Engineer: The target is ribonuclease VapC3 from the TACK group, possibly just one domain of it: MAAEKIVIDASIIAKCFLEEKYSDKASKLMDAHTSGRFRLVAPSLIVYEVLNALKRSNIYTKEELTLVSQSINKYDFELWDLEEGLKEEVIKIAVGYGLSVYDASYIALARVLNTTFFTADEELVRRTKDLKLTKHVREV

The starting design is a 63-residue minibinder: RWRELFESVLAEGLTPEEMALLERRSRAFIPPMAKYRRKGDERKLEEVEDLFERFLVAFRARR

Structure prediction before any mutation:
């Protein structure tokens, strides 16, 4: 039986590795992925966003950042490139909600997969509330 | 083996802040190791164990 897919963004991963509010909730999602109960999915741009968040935290040396980044890749999240089918949905969401293409990518992916997008971004949750697919990580 | 190194780092008498930081950063390594151990993928397990060992060396050295 295939594991249920759930979309996350970089804020979830950042909560897990940076000392922040809701780290216990974020860790529950990450553990569900590594245990095989769920499959965490994201647009491939998440790799850049996570690395940037870790770099901007200024708590890692170059070597530490390299090693942590390499290990995060071993989580084997399901990453989606911006292909023809997803692109159409991304544009629809971005234009319709006044979002960046980057933010819209997460929501569009959740819609294509008919699943939930979890994020720690309260503003993003608020702005896309009527789609009823974006949830704040506190609801984990 | 990272286990002995991890115990060595702990034995150095970390402050509560240093302990919390080590624990949080270890989350990057320990869950993937558990995943590959459960799947029986010894090669990938060893890859992550090597990453964690190198991370622990780096963490200890900058104290």
């Amino acid at each position: 039986m295939a594991a249920e897919k759930i979309v996350i963004d970089a804020s979830i991963i950042a909560k897990c590795f940076l000392e922040e509010k809701y780290s216990d909730k974020a860790s529950k999602l990450m553990d569900a992925h590594t245990s095989g109960r769920f499959r965490l999915v994201a647009p491939s741009l998440i790799v850049y966003e996570v690395l940037n968040a870790l770099k901007r935290s200024n708590i890692y040396t170059k070597e530490e950042l390299t090693l942590v980044s390499q290990s995060i890749n071993k989580y084997d999240f399901e990453l989606w490139d911006l292909e023809e089918g997803l692109k159409e949905e991304v544009i629809k969401i971005a234009v319709g909600y006044g979002l960046s293409v980057y933010d819209a990518s997460y929501i569009a992916l959740a819609r294509v997969l008919n699943t939930t997008f979890f994020t720690a971004d309260e503003e993003l949750v608020r702005r896309t509330k009527d789609l009823k697919l974006t949830k704040h990580v506190r609801e984990v | 083996r990272w286990r002995e190194l991890f115990e060595s780092v702990l034995a150095e008498g970390l402050t509560p802040e240093e302990m919390a930081l080590l624990e949080r950063r270890s989350r990057a390594f320990i869950p993937p190791m558990a995943k590959y151990r459960r799947k029986g993928d010894e090669r990938k397990l060893e890859e992550v164990e090597d990453l964690f060992e190198r991370f622990l060396v780096a963490f200890r050295a900058r104290r």

Where do they meet?

Analyst: The binder's second and third helices lie against a mostly helical site. There the target offers hydrophobic surface at Phe17, Tyr60, Leu67, Val68 and Tyr75, along with charges at Glu64, Lys74 and Asp76. All structures and binding outcomes here are predictions, with no experimental measurements behind them.

Engineer: Take the starting design as the reference. What does p.Phe55Arg, in the binder's third helix, do?

Analyst: Predicted affinity falls sharply. Phe55 rests against target Glu64 and Val68, whereas the mutant has no reliable bound arrangement. Arginine could in principle pair with the glutamate, but a charge probably makes a poor replacement for a ring covering the valine.

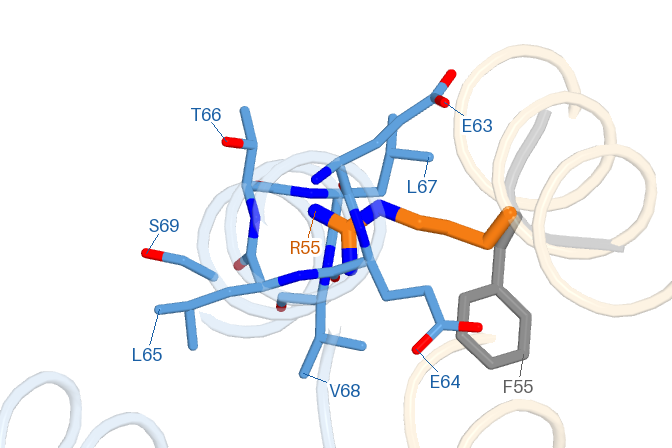
The p.Phe55Arg substitution overlaid on the reference pose near target Glu64, Leu67 and Val68, with the old side chain gray, the new one orange and target residues blue. Dashes in these pictures mark polar contacts in a single prediction; the text goes by what most predictions agree on, which may be fewer bonds.

Engineer: And p.Phe59Trp, a turn further along?

Analyst: Predicted affinity is essentially unchanged. Either ring only grazes target Glu64, so the extra aromatic surface seems to find little to cover. The reference keeps phenylalanine.

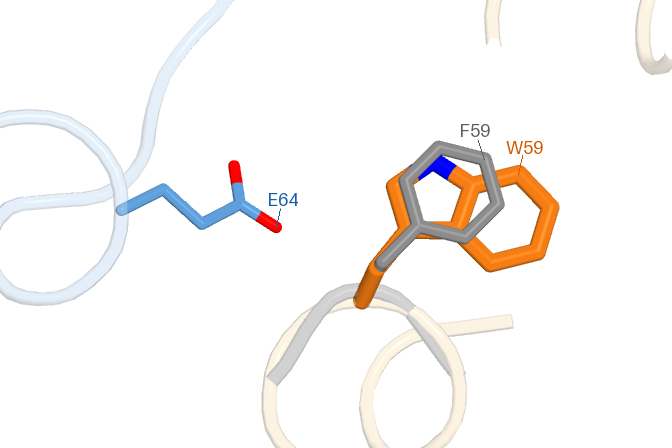
The p.Phe59Trp substitution beside target Glu64.

Engineer: What about p.Arg54Phe in the same helix?

Analyst: The modelled interface deteriorates severely. Arg54 lies against target Leu67, and although phenylalanine looks a natural partner for leucine, the mutant cannot be placed with confidence. The position may need a flexible or polar side chain.

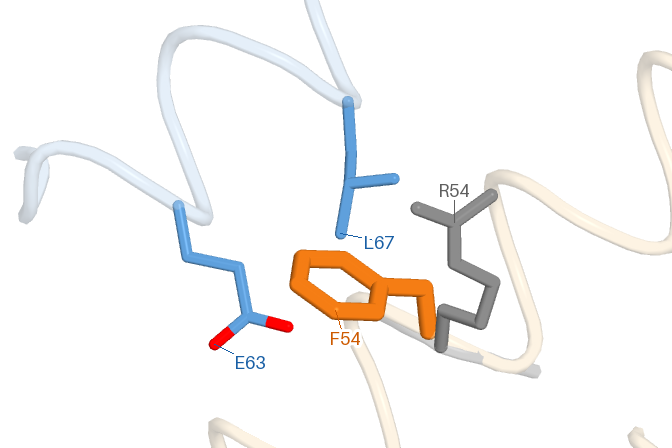
The p.Arg54Phe substitution on the reference pose, with target Glu63 and Leu67.

Engineer: How does p.Phe29Val, in the second helix, fare?

Analyst: It is predicted to bind far more weakly. Phe29 spans target Leu67, Val68 and Ser71, and with valine no convincing complex emerges. Valine is hydrophobic too, but probably too short to fill that space, and it is less suited to helices.

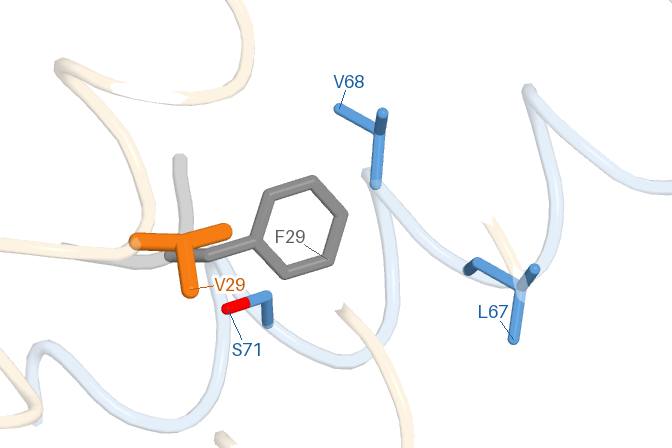
The p.Phe29Val substitution on the reference pose, with target Leu67, Val68 and Ser71.

Engineer: A turn earlier, what follows from p.Arg25Asp?

Analyst: Predicted affinity decreases greatly. Arg25 hydrogen-bonds to the target's Ile59 backbone, leans on its Tyr60 and forms a salt bridge with its Glu64. The mutant has no dependable pose, plausibly because a short acidic side chain gives up those contacts and also repels that glutamate.

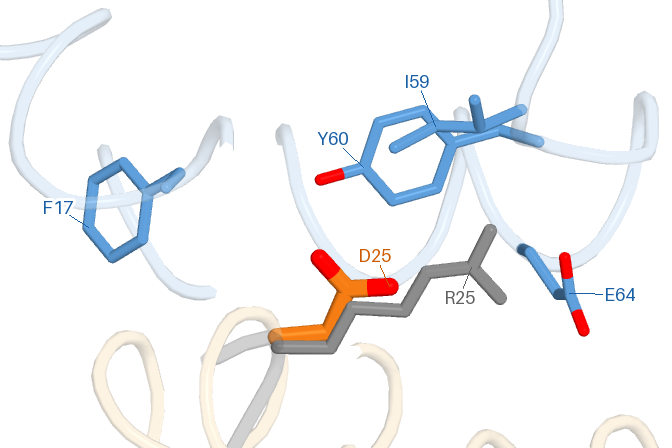
The p.Arg25Asp substitution on the reference pose, with target Phe17, Ile59, Tyr60 and Glu64.

Engineer: And p.Leu51Tyr in the third helix?

Analyst: Predicted affinity falls steeply. Leu51 fits against target Gln70 and Ser71, while the tyrosine mutant finds no clear placement. A longer, rigid ring may not fit where the helices meet.

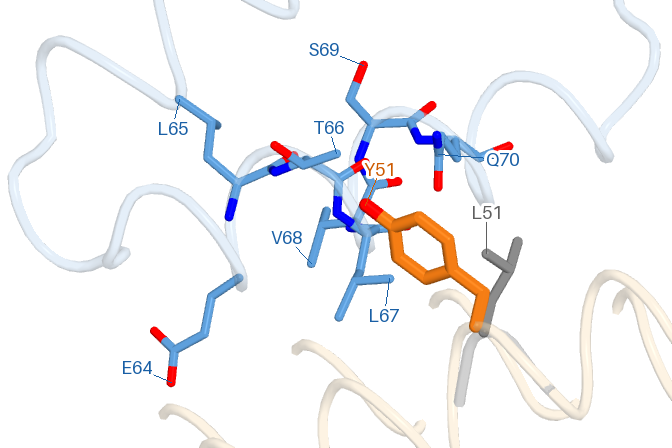
The p.Leu51Tyr substitution on the reference pose, with target residues Glu64 through Gln70.

Engineer: What happens with p.Ala20Leu, p.Arg25Lys and p.Phe59Leu together?

Analyst: The modelled interface deteriorates badly, leaving no trustworthy pose. Ala20, in the second helix, only brushes target Glu19, as Phe59 does target Glu64. Lysine keeps the charge of Arg25 but may not reproduce its contacts. With three simultaneous changes, none can be singled out.

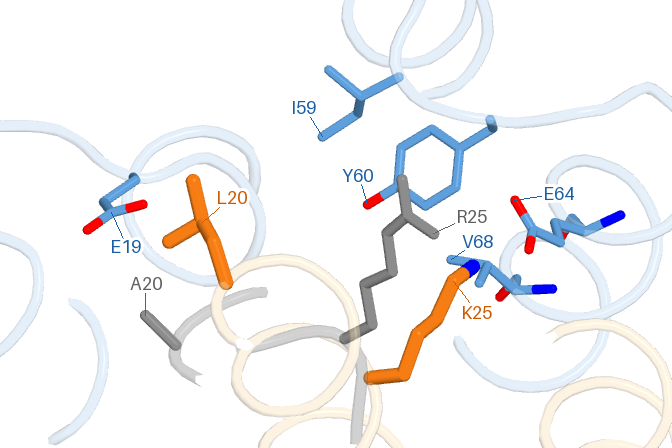
The p.Arg25Lys and p.Ala20Leu substitutions on the reference pose, with target Glu19, Ile59, Tyr60 and Glu64.

Engineer: What does p.Asp50Glu do in the third helix?

Analyst: Predicted affinity holds about level, and the reference stays. Neither acid makes a lasting target contact. A backbone hydrogen bond to target Tyr75 passes from binder Arg27 to Ala28, apparently an even trade.

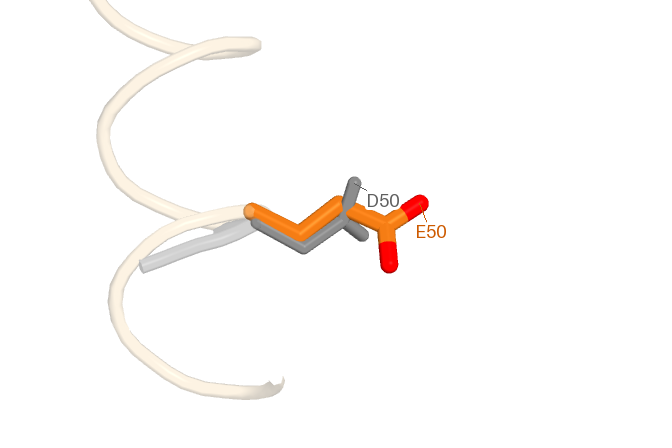
The p.Asp50Glu substitution, with no target residue near enough to draw.

Engineer: And nearby p.Val48Glu?

Analyst: Predicted affinity decreases. Valine sits against target Lys74, while glutamate instead touches and hydrogen-bonds to target Ser71. The same backbone bond moves from binder Arg27 to Ala28, but Lys35 also loses its hydrogen bond to the target's Tyr75 backbone, and Tyr36 its bond to target Asp76. The new polar contact seems not to repay those losses.

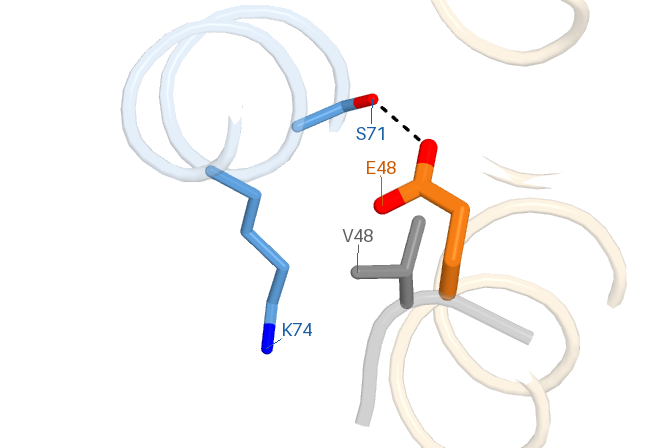
The p.Val48Glu substitution with target Ser71 and Lys74.

Engineer: How about p.Arg24Trp in the second helix?

Analyst: It is predicted to bind about as tightly as the reference, and is not kept. Arginine touches target Glu19, whereas tryptophan settles on target Cys16 and Ser23. Meanwhile binder Arg25 loses its salt bridge to target Glu64, so gains and losses may cancel.

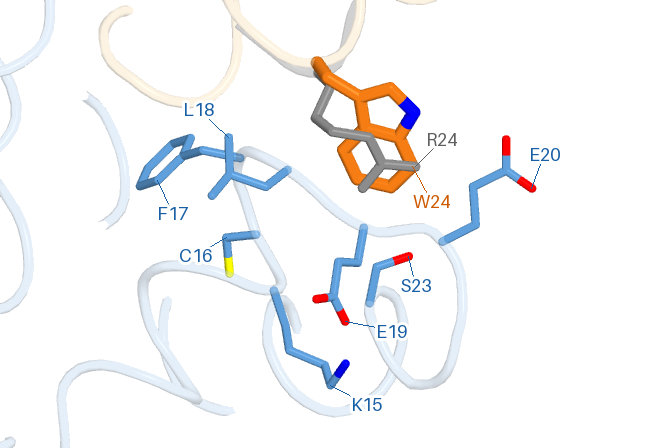
The p.Arg24Trp substitution with target Cys16, Phe17, Glu19 and Ser23.

Engineer: And p.Ala20Met?

Analyst: There is no real change in predicted affinity, so alanine stays. It scarcely reaches target Glu19, and the longer methionine finds no steady partner. The backbone bond to target Tyr75 again shifts from binder Arg27 to Ala28.

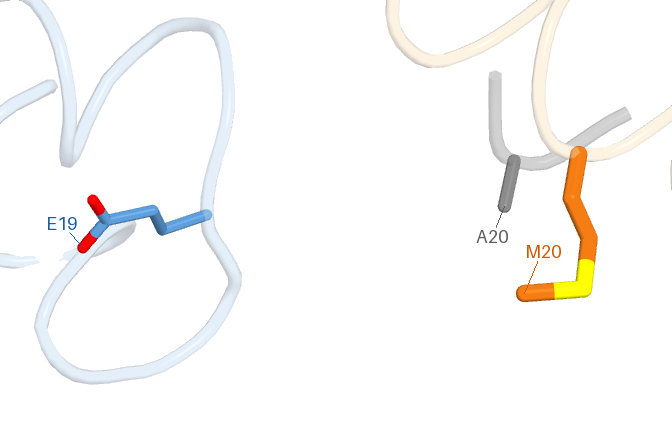
The p.Ala20Met substitution beside target Glu19.

Engineer: What comes of combining p.Arg25Val, p.Pro32Leu and p.Arg54Glu?

Analyst: Predicted affinity rises, and this mutant becomes the reference. Val25 keeps the contact with target Tyr60 without arginine's hydrogen bond or salt bridge. Leu32, in the second helix, covers target Lys74 and Tyr75 as proline did, and Glu54 still lies on target Leu67. Binder Leu21 now reaches target Tyr60, and binder Leu51 reaches target Lys74. The binder's Ala28 switches its backbone bond from target Ser71 to Tyr75, while its Arg27 lets go of target Phe17 and Tyr75.

Removing a proline may let the helix settle differently, though no substitution is isolated. Evidently neither arginine is indispensable in this combination, so the earlier losses probably depend on what replaces them.

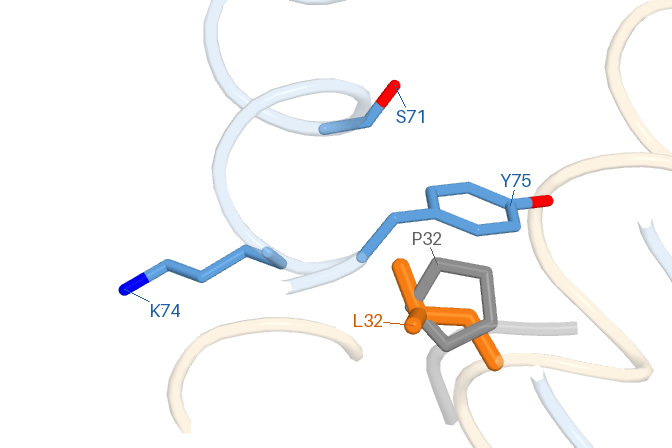
The p.Pro32Leu substitution with target Ser71, Lys74 and Tyr75.

Engineer: On that reference, what does p.Lys35Tyr do in the second helix?

Analyst: The modelled interface improves, and the substitution is carried forward. Lysine touches target Thr34 and hydrogen-bonds to the target's Tyr75 backbone. Tyrosine keeps the threonine contact and bonds to target Asp76 instead. Its ring probably offers firmer packing than a flexible lysine while presenting a hydroxyl to the acid.

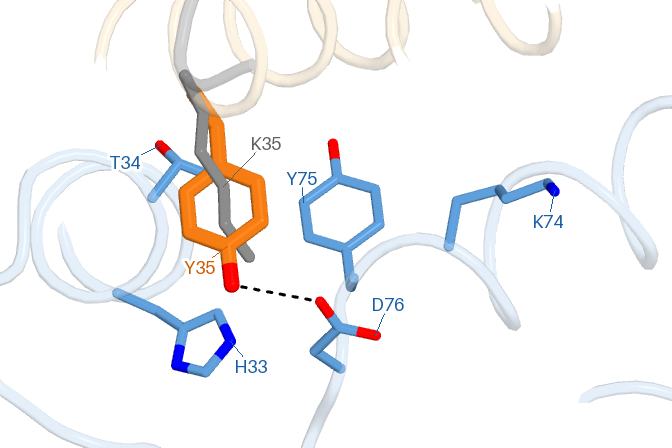
The p.Lys35Tyr substitution with target Thr34, Lys74, Tyr75 and Asp76.

Engineer: How does p.Phe59Trp fare in this background?

Analyst: Here it is predicted to bind more weakly, and the reference stands. Both rings still only skim target Glu64, and binder Arg24 gains a contact with target Cys16. These contacts do not explain the decline.

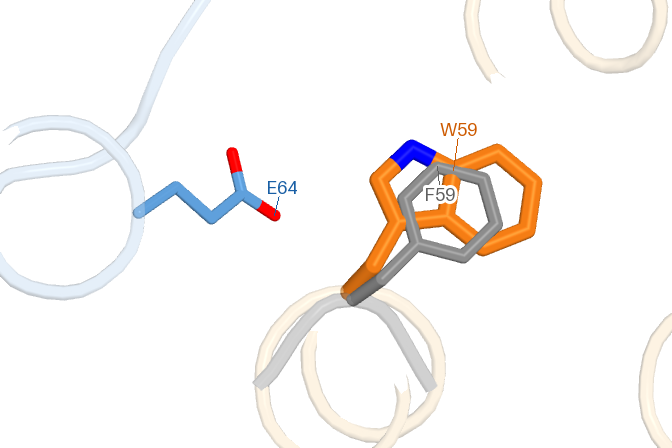
The p.Phe59Trp substitution next to target Glu64.

Engineer: What about p.Ser26Glu and p.Ala28Ser in the second helix, together with p.Phe59Trp?

Analyst: Predicted affinity increases, and all three enter the reference. Ser28 retains alanine's contact with target Phe17 and its backbone bond to target Tyr75, and adds a hydrogen bond to the target's Cys16 backbone. Position 26 has no stable target contact before or after, and position 59 remains marginal.

Binder Arg24 trades packing against target Glu19 for target Cys16 and bonds to the target's Ser23 backbone. Binder Ala20 picks up that glutamate, while binder Ala58 eases off target Glu63. The serine hydroxyl is an attractive explanation, but its effect cannot be separated from the other two changes.

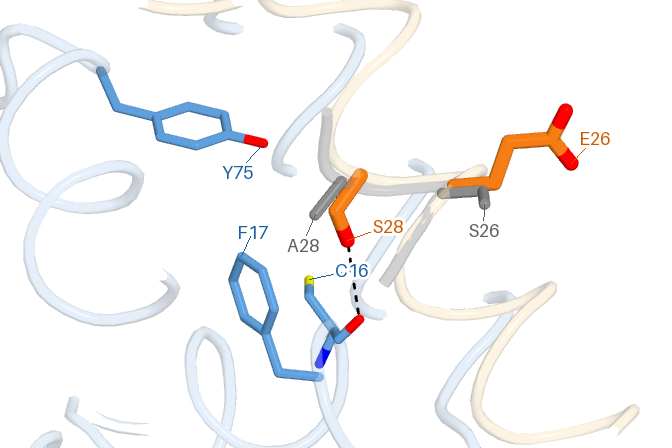
The p.Ala28Ser and p.Ser26Glu substitutions with target Cys16, Phe17 and Tyr75.

Engineer: And p.Leu21Tyr and p.Arg27Gln in the second helix, with p.Ala58Lys in the third?

Analyst: Predicted affinity falls a long way. Tyr21 touches target Ile59 and Tyr60 just as leucine does, but Gln27 loses the salt bridge that Arg27 now makes with target Asp31. Binder Arg24 leaves target Ser23 to pack against target Glu19, from which binder Ala20 withdraws. Lys58 gains a firmer contact with target Glu63 and binder Arg62 touches target Thr61, apparently without compensating. The lost polar contacts may matter most, though the cause is not isolated.

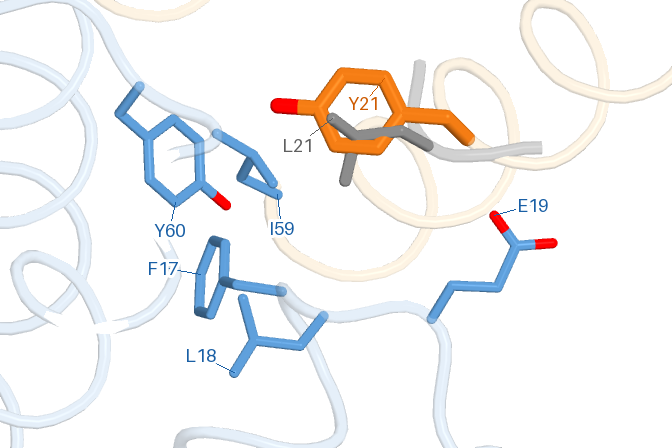
The p.Leu21Tyr substitution with target Phe17, Glu19, Ile59 and Tyr60.

Engineer: What do p.Leu32Trp, p.Tyr36Trp and p.Ala58Lys do together?

Analyst: The modelled interface deteriorates drastically, with no credible bound arrangement. In the reference, Leu32 nestles among target Ser71, Lys74 and Tyr75. Tyr36, a turn along, lies on that lysine and hydrogen-bonds to its backbone and to target Asp76, while Ala58 hardly meets the target. Two tryptophans could crowd this patch and would remove the tyrosine hydroxyl. However, Lys58 is shared with the previous mutant and may contribute too.

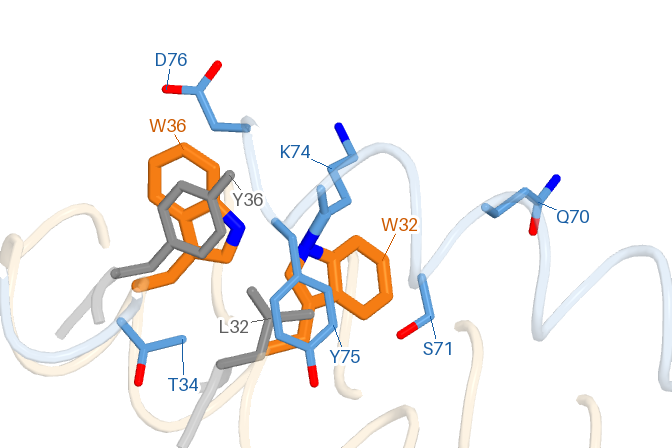
The p.Leu32Trp and p.Tyr36Trp substitutions on the reference pose, with target Ser71, Lys74, Tyr75 and Asp76.

Engineer: Which design comes out best overall?

Analyst: The one carrying p.Arg25Val, p.Ser26Glu, p.Ala28Ser, p.Pro32Leu, p.Lys35Tyr, p.Arg54Glu and p.Phe59Trp. It is predicted to bind far more tightly than the starting design, with a confidently modelled interface.

Its sequence is: RWRELFESVLAEGLTPEEMALLERVERSFIPLMAYYRRKGDERKLEEVEDLFEEFLVAWRARR

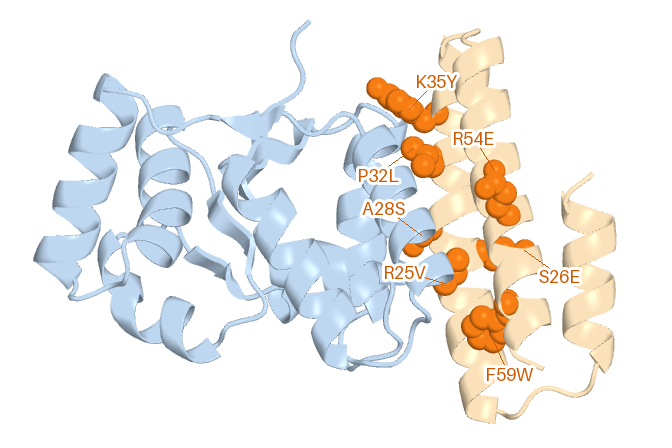
The whole final complex, with the target pale blue, the binder pale orange and side chains that differ from the start as orange spheres.

Engineer: So what does this target want from a binder?

Analyst: The predictions favor closely fitting hydrophobic side chains along the target helix that runs from Glu63 to Tyr75, supplied by binder Phe29, Leu32, Val48, Leu51 and Phe55. Binder Leu21 and Val25 extend that cover to target Tyr60.

Around this core they favor matched polar groups. Binder Tyr35 and Tyr36 hydrogen-bond to target Asp76, and Tyr35 is the only gain traced to a single substitution. Binder Ser28 and Arg24 reach the target backbone at Cys16 and Ser23. Salt bridges join binder Arg24, Arg27, Lys39, Glu47 and Arg62 to target Glu19, Asp31, Asp76, Lys74 and Glu64, respectively.

In the binder, the predictions argue against arginine at 55, glutamate at 48, a small valine at 29, a bulky tyrosine at 51, aspartate at 25 and phenylalanine at 54. Paired tryptophans at 32 and 36 are suspect, as is losing Arg27, though both appear only in combinations. Single changes at the peripheral positions 20, 50 and 59 bring no predicted gain. What the predictions favor is a snug nonpolar core with complementary hydrogen bonds and charges at its rim.